# A nanobody against acyl carrier protein

The nanobody covers a mostly helical surface of a Bacillota acyl carrier protein, where hydrophobic side chains lie among aspartates and glutamates. All structures here are computer models, and all binding effects are predicted from them rather than measured.

Target sequence: MTEEVILEKIIALIKKQRSRIDFDITEKTALKDDLGVDSIELVEFVINIEDEFGIDIPDEDVDGMVSMGDMLNYLVKRLNQS

Starting nanobody: EVQVVESGGGLVQPGGSLRLSCAASGFISPDVRILIAWYRQAPGNQHERVAIIFADIITIYPDSVKGRFTISRDNAKNTGYLQMNSLKSEDTAVYYCARIDIDRTTHERTDYWGQGTQVTVSS

A model of the two together, with the target as the first chain:
């Protein structure tokens, strides 16, 4: 699965989870400060990512994700290692 | 059933510190993501969330306590902690720990509350 396809799927999930996005989502978008203002919403987003890609993301791996680029790079690695 | 018990409250002078503990026990489903949160309630007020942690380092605080309170957790002990520094009289409240489980399959949220621990900040 290519980086572009993975990014497209991530953006679609964010738009589905939030009723309104008033800014462009890019690799620099902060997962916590821009998207996950509430920790519970961030957890729901992570669960939605796991569902979409059929993977299990350990809490320690989530700790390392600051931006959309971090999430994207993580998913590219996880989905191409198997 | 998960049970939650707080400890560590007490009386402290302004500028002092306290460390609260939140011990969870009972059956814990492997199919949930877990958050630990601390809330407080002073008489006549609604509950205010003062800290929440997901994973080991993803934390959020309201401006009223930011820089003074630190939440952490020890998954091996099923225990969360709230370190409260530079305490002010307005921090006087009953502090409640909540364990929040979000089911990875159904997305259903279940909250487990302790009975609370009193924190009094008085000169």
């Amino acid at each position: 699965m290519t980086e572009e396809v993975i990014l497209e799927k991530i953006i679609a999930l964010i738009k589905k989870q939030r009723s309104r996005i008033d800014f462009d989502i890019t690799e620099k978008t902060a997962l916590k400060d821009d998207l996950g203002v509430d920790s519970i919403e961030l957890v729901e987003f992570v669960i939605n990512i796991e569902d979409e890609f059929g993977i299990d993301i350990p809490d320690e791996d989530v700790d390392g994700m600051v931006s959309m680029g971090d999430m994207l790079n993580y998913l590219v690695k996880r989905l191409n290692q198997s | 059933e998960v049970q939650v018990v707080e400890s560590g409250g007490g009386l402290v002078q302004p500028g002092g510190s306290l460390r609260l503990s939140c011990a969870a026990s009972g059956f814990i489903s492997p199919d949930v993501r877990i958050l630990i949160a601390w809330y407080r309630q002073a008489p006549g007020n609604q509950h205010e969330r003062v800290a929440i942690i997901f994973a080991d380092i993803i934390t959020i605080y309201p401006d009223s306590v930011k820089g003074r309170f630190t939440i952490s957790r020890d998954n091996a002990k099923n225990t969360g902690y709230l370190q409260m520094n530079s305490l002010k009289s307005e921090d006087t409240a009953v502090y409640y720990c909540a364990r929040i489980d979000i089911d990875r399959t159904t997305h259903e949220r279940t909250d487990y509350w302790g009975q609370g621990t009193q924190v009094t900040v008085s000169s």

Numbering is sequential along each chain, not by an antibody scheme. Each mutant is built from, and compared with, the best design so far, called the working design.

## CDR1 and CDR2

The first mutant is p.Arg33Lys/p.Asp56Gly/p.Ile58Ser. Binder Arg33 touches target Val43 and Ile47, forms salt bridges with Glu50 and Asp59, and hydrogen-bonds to the backbone of target Ile57. Binder Asp56 lies beside target Asp63, while binder Ile58 rests on target Leu42, Val62 and Asp63. This mutant is flagged as probably tighter in the prediction, and becomes the working design.

Binder Lys33 keeps arginine's partners and adds target Val46. Gly56 and Ser58 only graze the target, while binder Ile57 gains target Ser39 and Leu42. Removing a negative charge beside target Asp63 plausibly helps, but no single edit can take the credit.

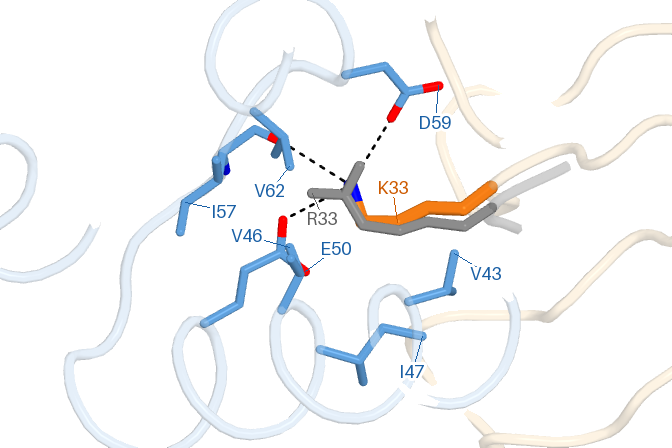
The p.Arg33Lys edit, with the old side chain gray, the new one orange, and target residues including Val43, Glu50 and Asp59 blue. Each close-up shows one of several predicted models, with close polar atoms joined by dashes; only those that persist from model to model count as bonds in the text.

In p.Ile57His, the old side chain lies against target Leu42, Val62 and Asp63, with its backbone bonded to target Ser39. Bearing this substitution, the binder is predicted to bind far less strongly. Histidine merely brushes target Asp63, and binder Lys33 loses its Glu50 bridge and backbone bond to the target. A polar ring probably suits this hydrophobic patch poorly.

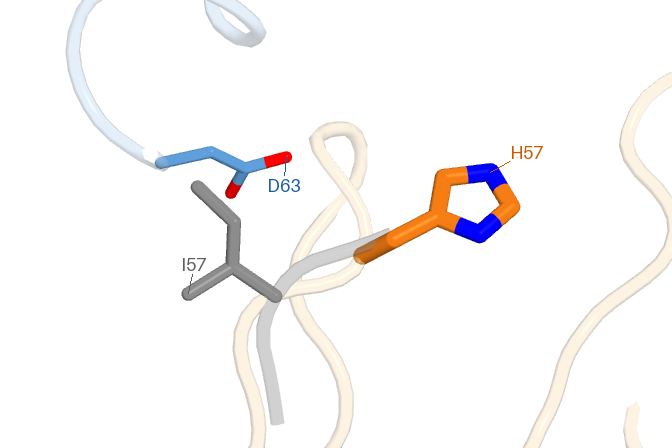
The p.Ile57His edit near target Asp63, with the old binder overlaid on the new pose.

## CDR3 around target Ile47

The edit p.Arg104Asn replaces an arginine that leans on target Ile47 and bridges to target Glu50 and Asp56. Its computed effect is unfavorable for binding. Asparagine scarcely reaches the target and loses both salt bridges, probably because it is short and uncharged.

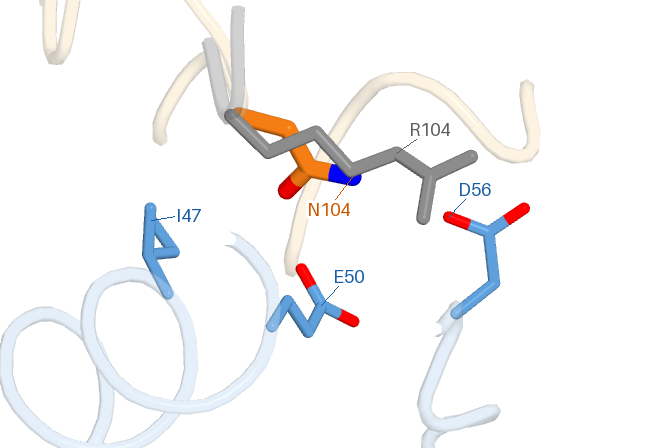
The p.Arg104Asn edit with target Ile47, Glu50 and Asp56.

The edit p.Arg104Lys replaces the same arginine, paired with target Glu50 and Asp56. Here the call is that predicted binding is down. Lysine keeps both bridges and touches target Ile47, so local contacts do not readily explain the result. Arginine's broad guanidinium group may engage two carboxylates better.

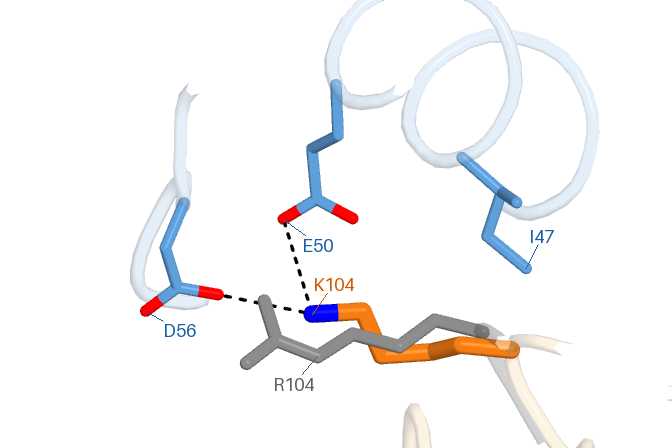
The p.Arg104Lys edit with target Ile47, Glu50 and Asp56.

In p.His107Tyr, the original histidine rests on target Ile47 and hydrogen-bonds to target Asp51. The prediction flags this mutant as probably looser than the working design. Tyrosine keeps Ile47 but bonds to target Asn48 instead, which suggests that Asp51 is the more useful partner.

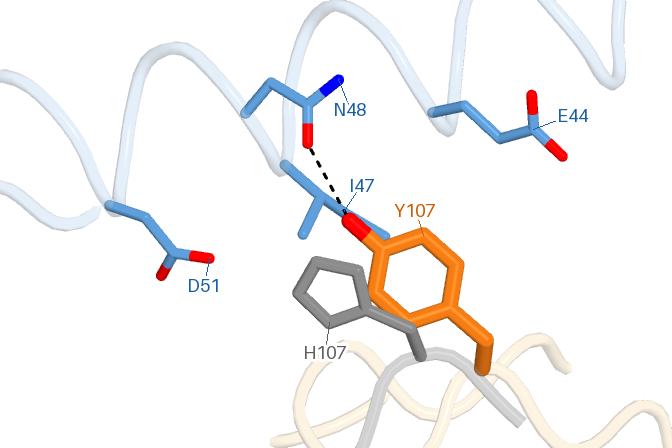
The p.His107Tyr edit with target Ile47, Asn48 and Asp51.

## The hydrophobic center and its acidic rim

The mutant p.Ala55Lys/p.Ile57Trp/p.His107Val replaces an alanine on target Asp59, an isoleucine on target Leu42, Val62 and Asp63, and the histidine bonded to target Asp51. With these substitutions, the binder is expected to bind less strongly. Lysine gains a bridge to Asp59 and tryptophan covers target Leu42, Val43, Asp59 and Val62, but the bonds to target Ser39 and Asp51 disappear. Those losses may outweigh the gains, though the edits cannot be separated.

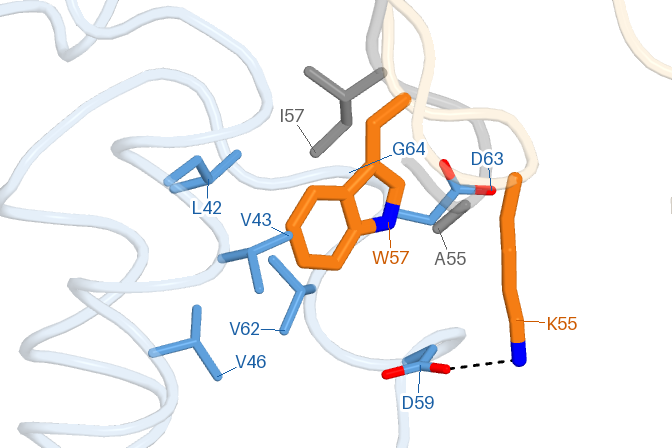
The p.Ala55Lys/p.Ile57Trp edits with target Leu42, Val43, Asp59 and Val62.

In p.Leu35Asp/p.Ile52Met/p.Ile60Leu, binder Leu35 and Ile52 start on target Ser39 and Ile40, with the leucine also on Val43. Binder Ile60 touches target Lys32 and Gly36. The modelled effect on binding is unfavorable. The pose shifts: aspartate hardly meets target Val43, methionine moves onto it, and the new leucine adds target Val37. Binder Lys33 loses its hydrophobic contacts. Placing a carboxylate against a nonpolar patch is one plausible cause.

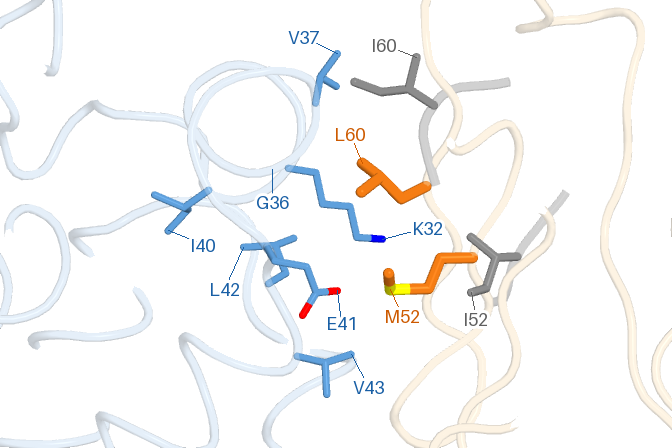
The p.Ile52Met/p.Ile60Leu edits with target Lys32, Gly36, Val37 and Val43.

The edit p.Lys33Asn replaces the lysine that crosses target Val43, Val46 and Ile47 and pairs with Glu50 and Asp59. The call is that predicted binding is sharply down. No reliable pose emerges, so new contacts cannot be described. Asparagine presumably lacks the reach and charge this site needs.

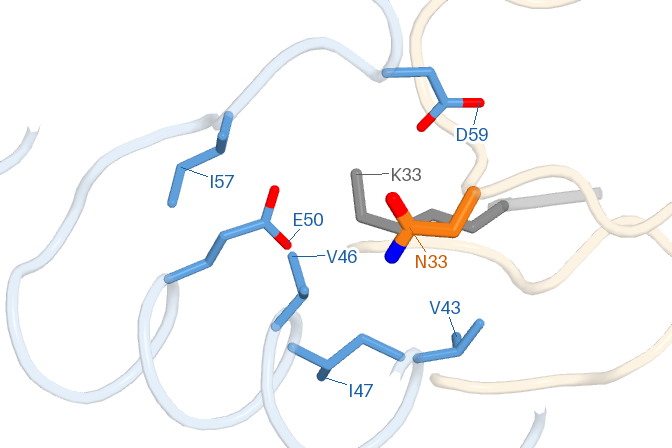
The p.Lys33Asn edit with target Val43, Ile47, Glu50 and Asp59.

The edit p.His107Ser returns to the histidine on target Ile47 and Asp51. It is flagged as probably looser in the model. Serine makes no lasting contact with the target. Tyrosine, valine and serine all lose the Asp51 bond, supporting the inference that it matters.

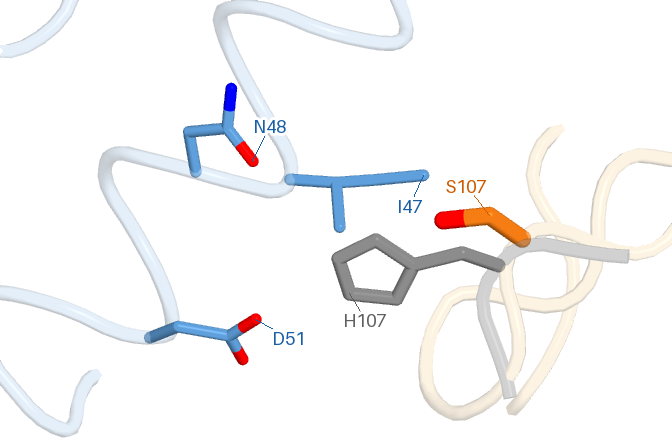
The p.His107Ser edit with target Ile47, Asn48 and Asp51.

In p.Ala55Ser, the alanine sits against target Asp59. Bearing serine, the binder is predicted to bind more strongly, and this mutant becomes the working design. Serine keeps that contact and hydrogen-bonds to target Asp63, as does the backbone of binder Gly56. A small hydrogen-bond donor seems to suit this acidic rim.

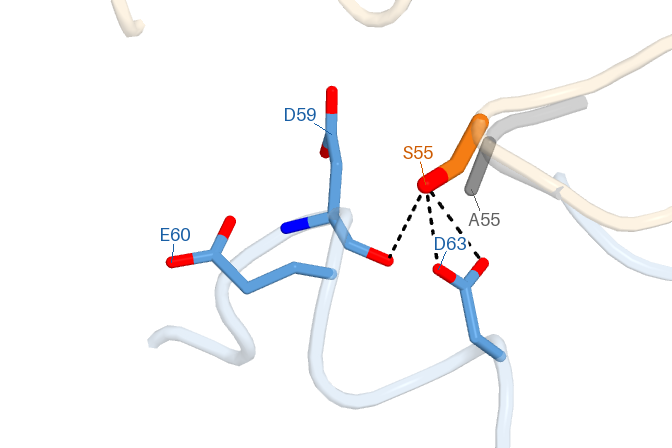
The p.Ala55Ser edit with target Asp59, Glu60 and Asp63.

The mutant p.Ile52Tyr/p.Gly56Asn/p.Ile100Met alters binder Ile52 on target Ser39 and Ile40, the glycine bonded to target Asp63, and binder Ile100, which skims target Ile40. The computed effect is strongly unfavorable for binding. The complex cannot be modelled with confidence. Crowding by tyrosine or loss of glycine's flexibility could contribute, but no contacts are available to decide.

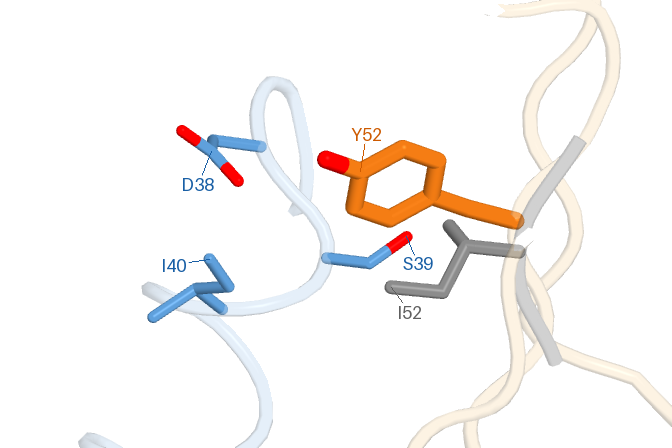
The p.Ile52Tyr edit with target Asp38, Ser39 and Ile40.

The edit p.Ile57His recurs, now alongside binder Ser55, replacing the isoleucine on target Leu42, Val62 and Asp63. Here predicted binding is far down. Histidine holds only a backbone bond to Asp63, and binder Lys33 again loses target Glu50. The repeat suggests that packing here helps seat CDR1 too.

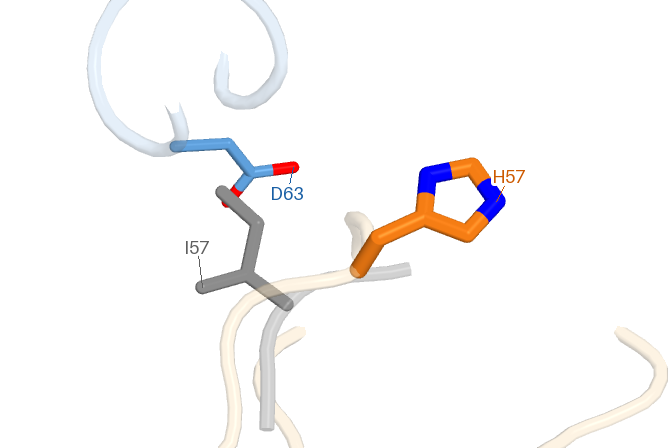
The p.Ile57His edit beside target Asp63, with the old binder superimposed on the new pose.

In p.Leu35Val, the leucine contacts target Ser39, Ile40 and Val43. The model flags this mutant as probably looser. Valine only skims all three, so it appears that hydrophobic character needs leucine's reach here.

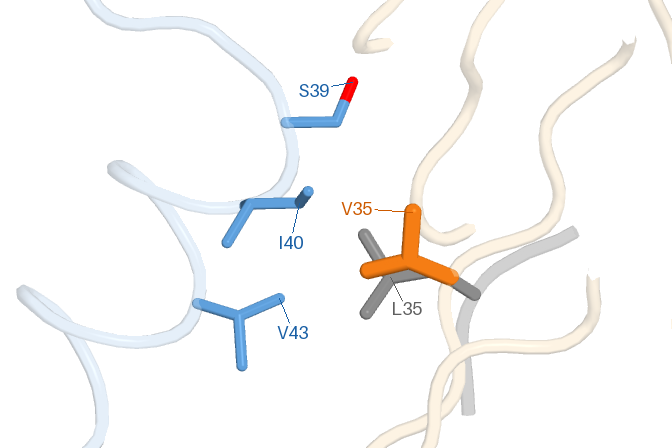
The p.Leu35Val edit with target Ser39, Ile40 and Val43.

The edit p.Phe54Tyr adds a hydroxyl to a ring lying on target Val43, Asp59 and Val62. With this substitution, the binder is expected to bind with about unchanged strength, and the working design keeps phenylalanine. Tyrosine retains the packing and hydrogen-bonds to Asp59, perhaps only repaying the cost of shedding water.

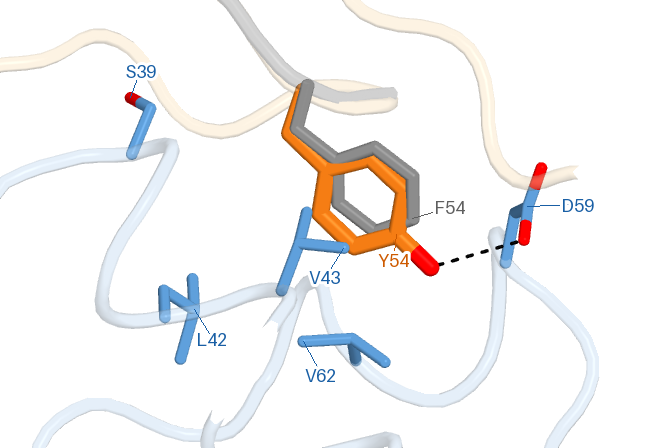
The p.Phe54Tyr edit with target Val43, Asp59 and Val62.

## The target loop leading into Ser39

In p.Thr59Tyr, the threonine makes only glancing contact with target Lys32, Asp38 and Ser39. The predicted effect is favorable for binding, and the edit joins the working design. Tyrosine lies across target Lys32, Val37 and Asp38. Binder Tyr61 gains packing and a hydrogen bond with Asp38, while binder Ile60 releases the loop. The larger ring probably covers surface that threonine cannot reach.

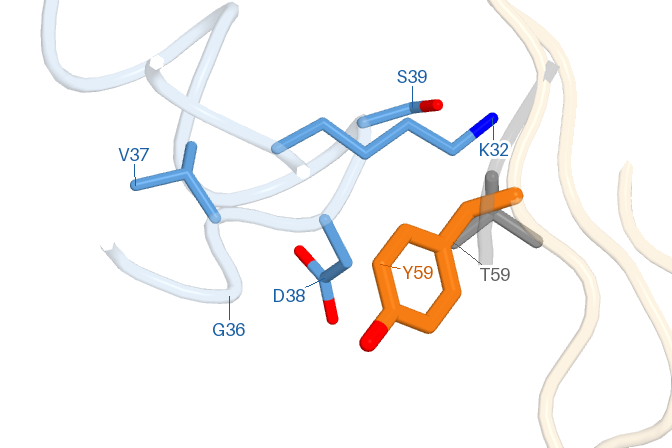
The p.Thr59Tyr edit with target Lys32, Val37 and Asp38.

The edit p.Ile52Asn replaces the isoleucine on target Ser39 and Ile40. The call is that predicted binding is roughly flat, so isoleucine stays. Asparagine gives up Ile40 but hydrogen-bonds to Ser39, apparently an even trade.

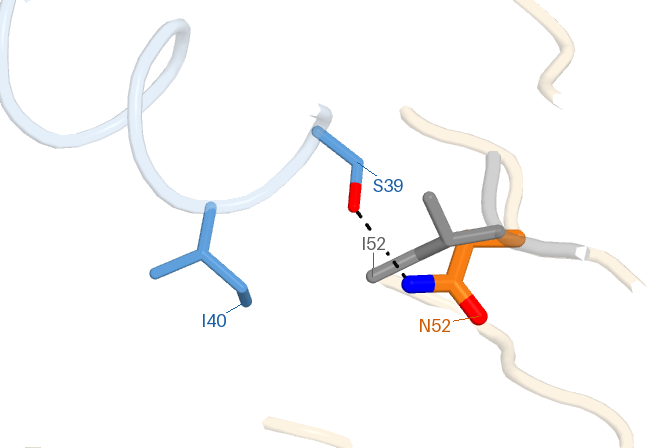
The p.Ile52Asn edit with target Ser39 and Ile40.

## The whole interface

The best design overall carries p.Arg33Lys/p.Ala55Ser/p.Asp56Gly/p.Ile58Ser/p.Thr59Tyr. Its interface is modelled with confidence, and it is predicted to bind far better than the starting nanobody.

Final sequence: EVQVVESGGGLVQPGGSLRLSCAASGFISPDVKILIAWYRQAPGNQHERVAIIFSGISYIYPDSVKGRFTISRDNAKNTGYLQMNSLKSEDTAVYYCARIDIDRTTHERTDYWGQGTQVTVSS

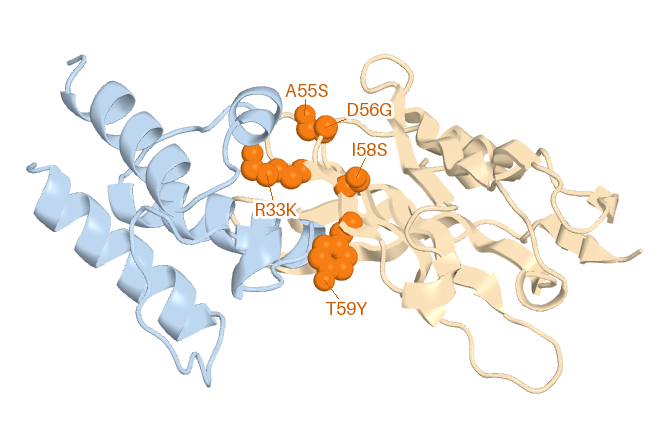
The final complex, with the target pale blue, the binder pale orange, and side chains that differ from the start as orange spheres.

Against this target, the predictions favor long, positive side chains that cross hydrophobic surface to reach carboxylates. Binder Lys33 pairs with target Glu50 and Asp59, and binder Arg104, preferred over lysine, pairs with target Glu50 and Asp56. In the center they favor aliphatic Leu35 and Ile57 on the binder, with either phenylalanine or tyrosine at position 54. Binder position 52 accepts isoleucine or asparagine.

At the edges, the predictions favor hydrogen bonds from binder Ser55 and His107 to target Asp63 and Asp51, respectively, and binder Tyr59 against the target loop. Binder Gly56 and Ser58 are supported only as part of a combined change. On the binder, the predictions argue against shortening and neutralizing positions 33 or 104, trimming Leu35, placing histidine at 57, or giving up the hydrogen bond from His107 to target Asp51.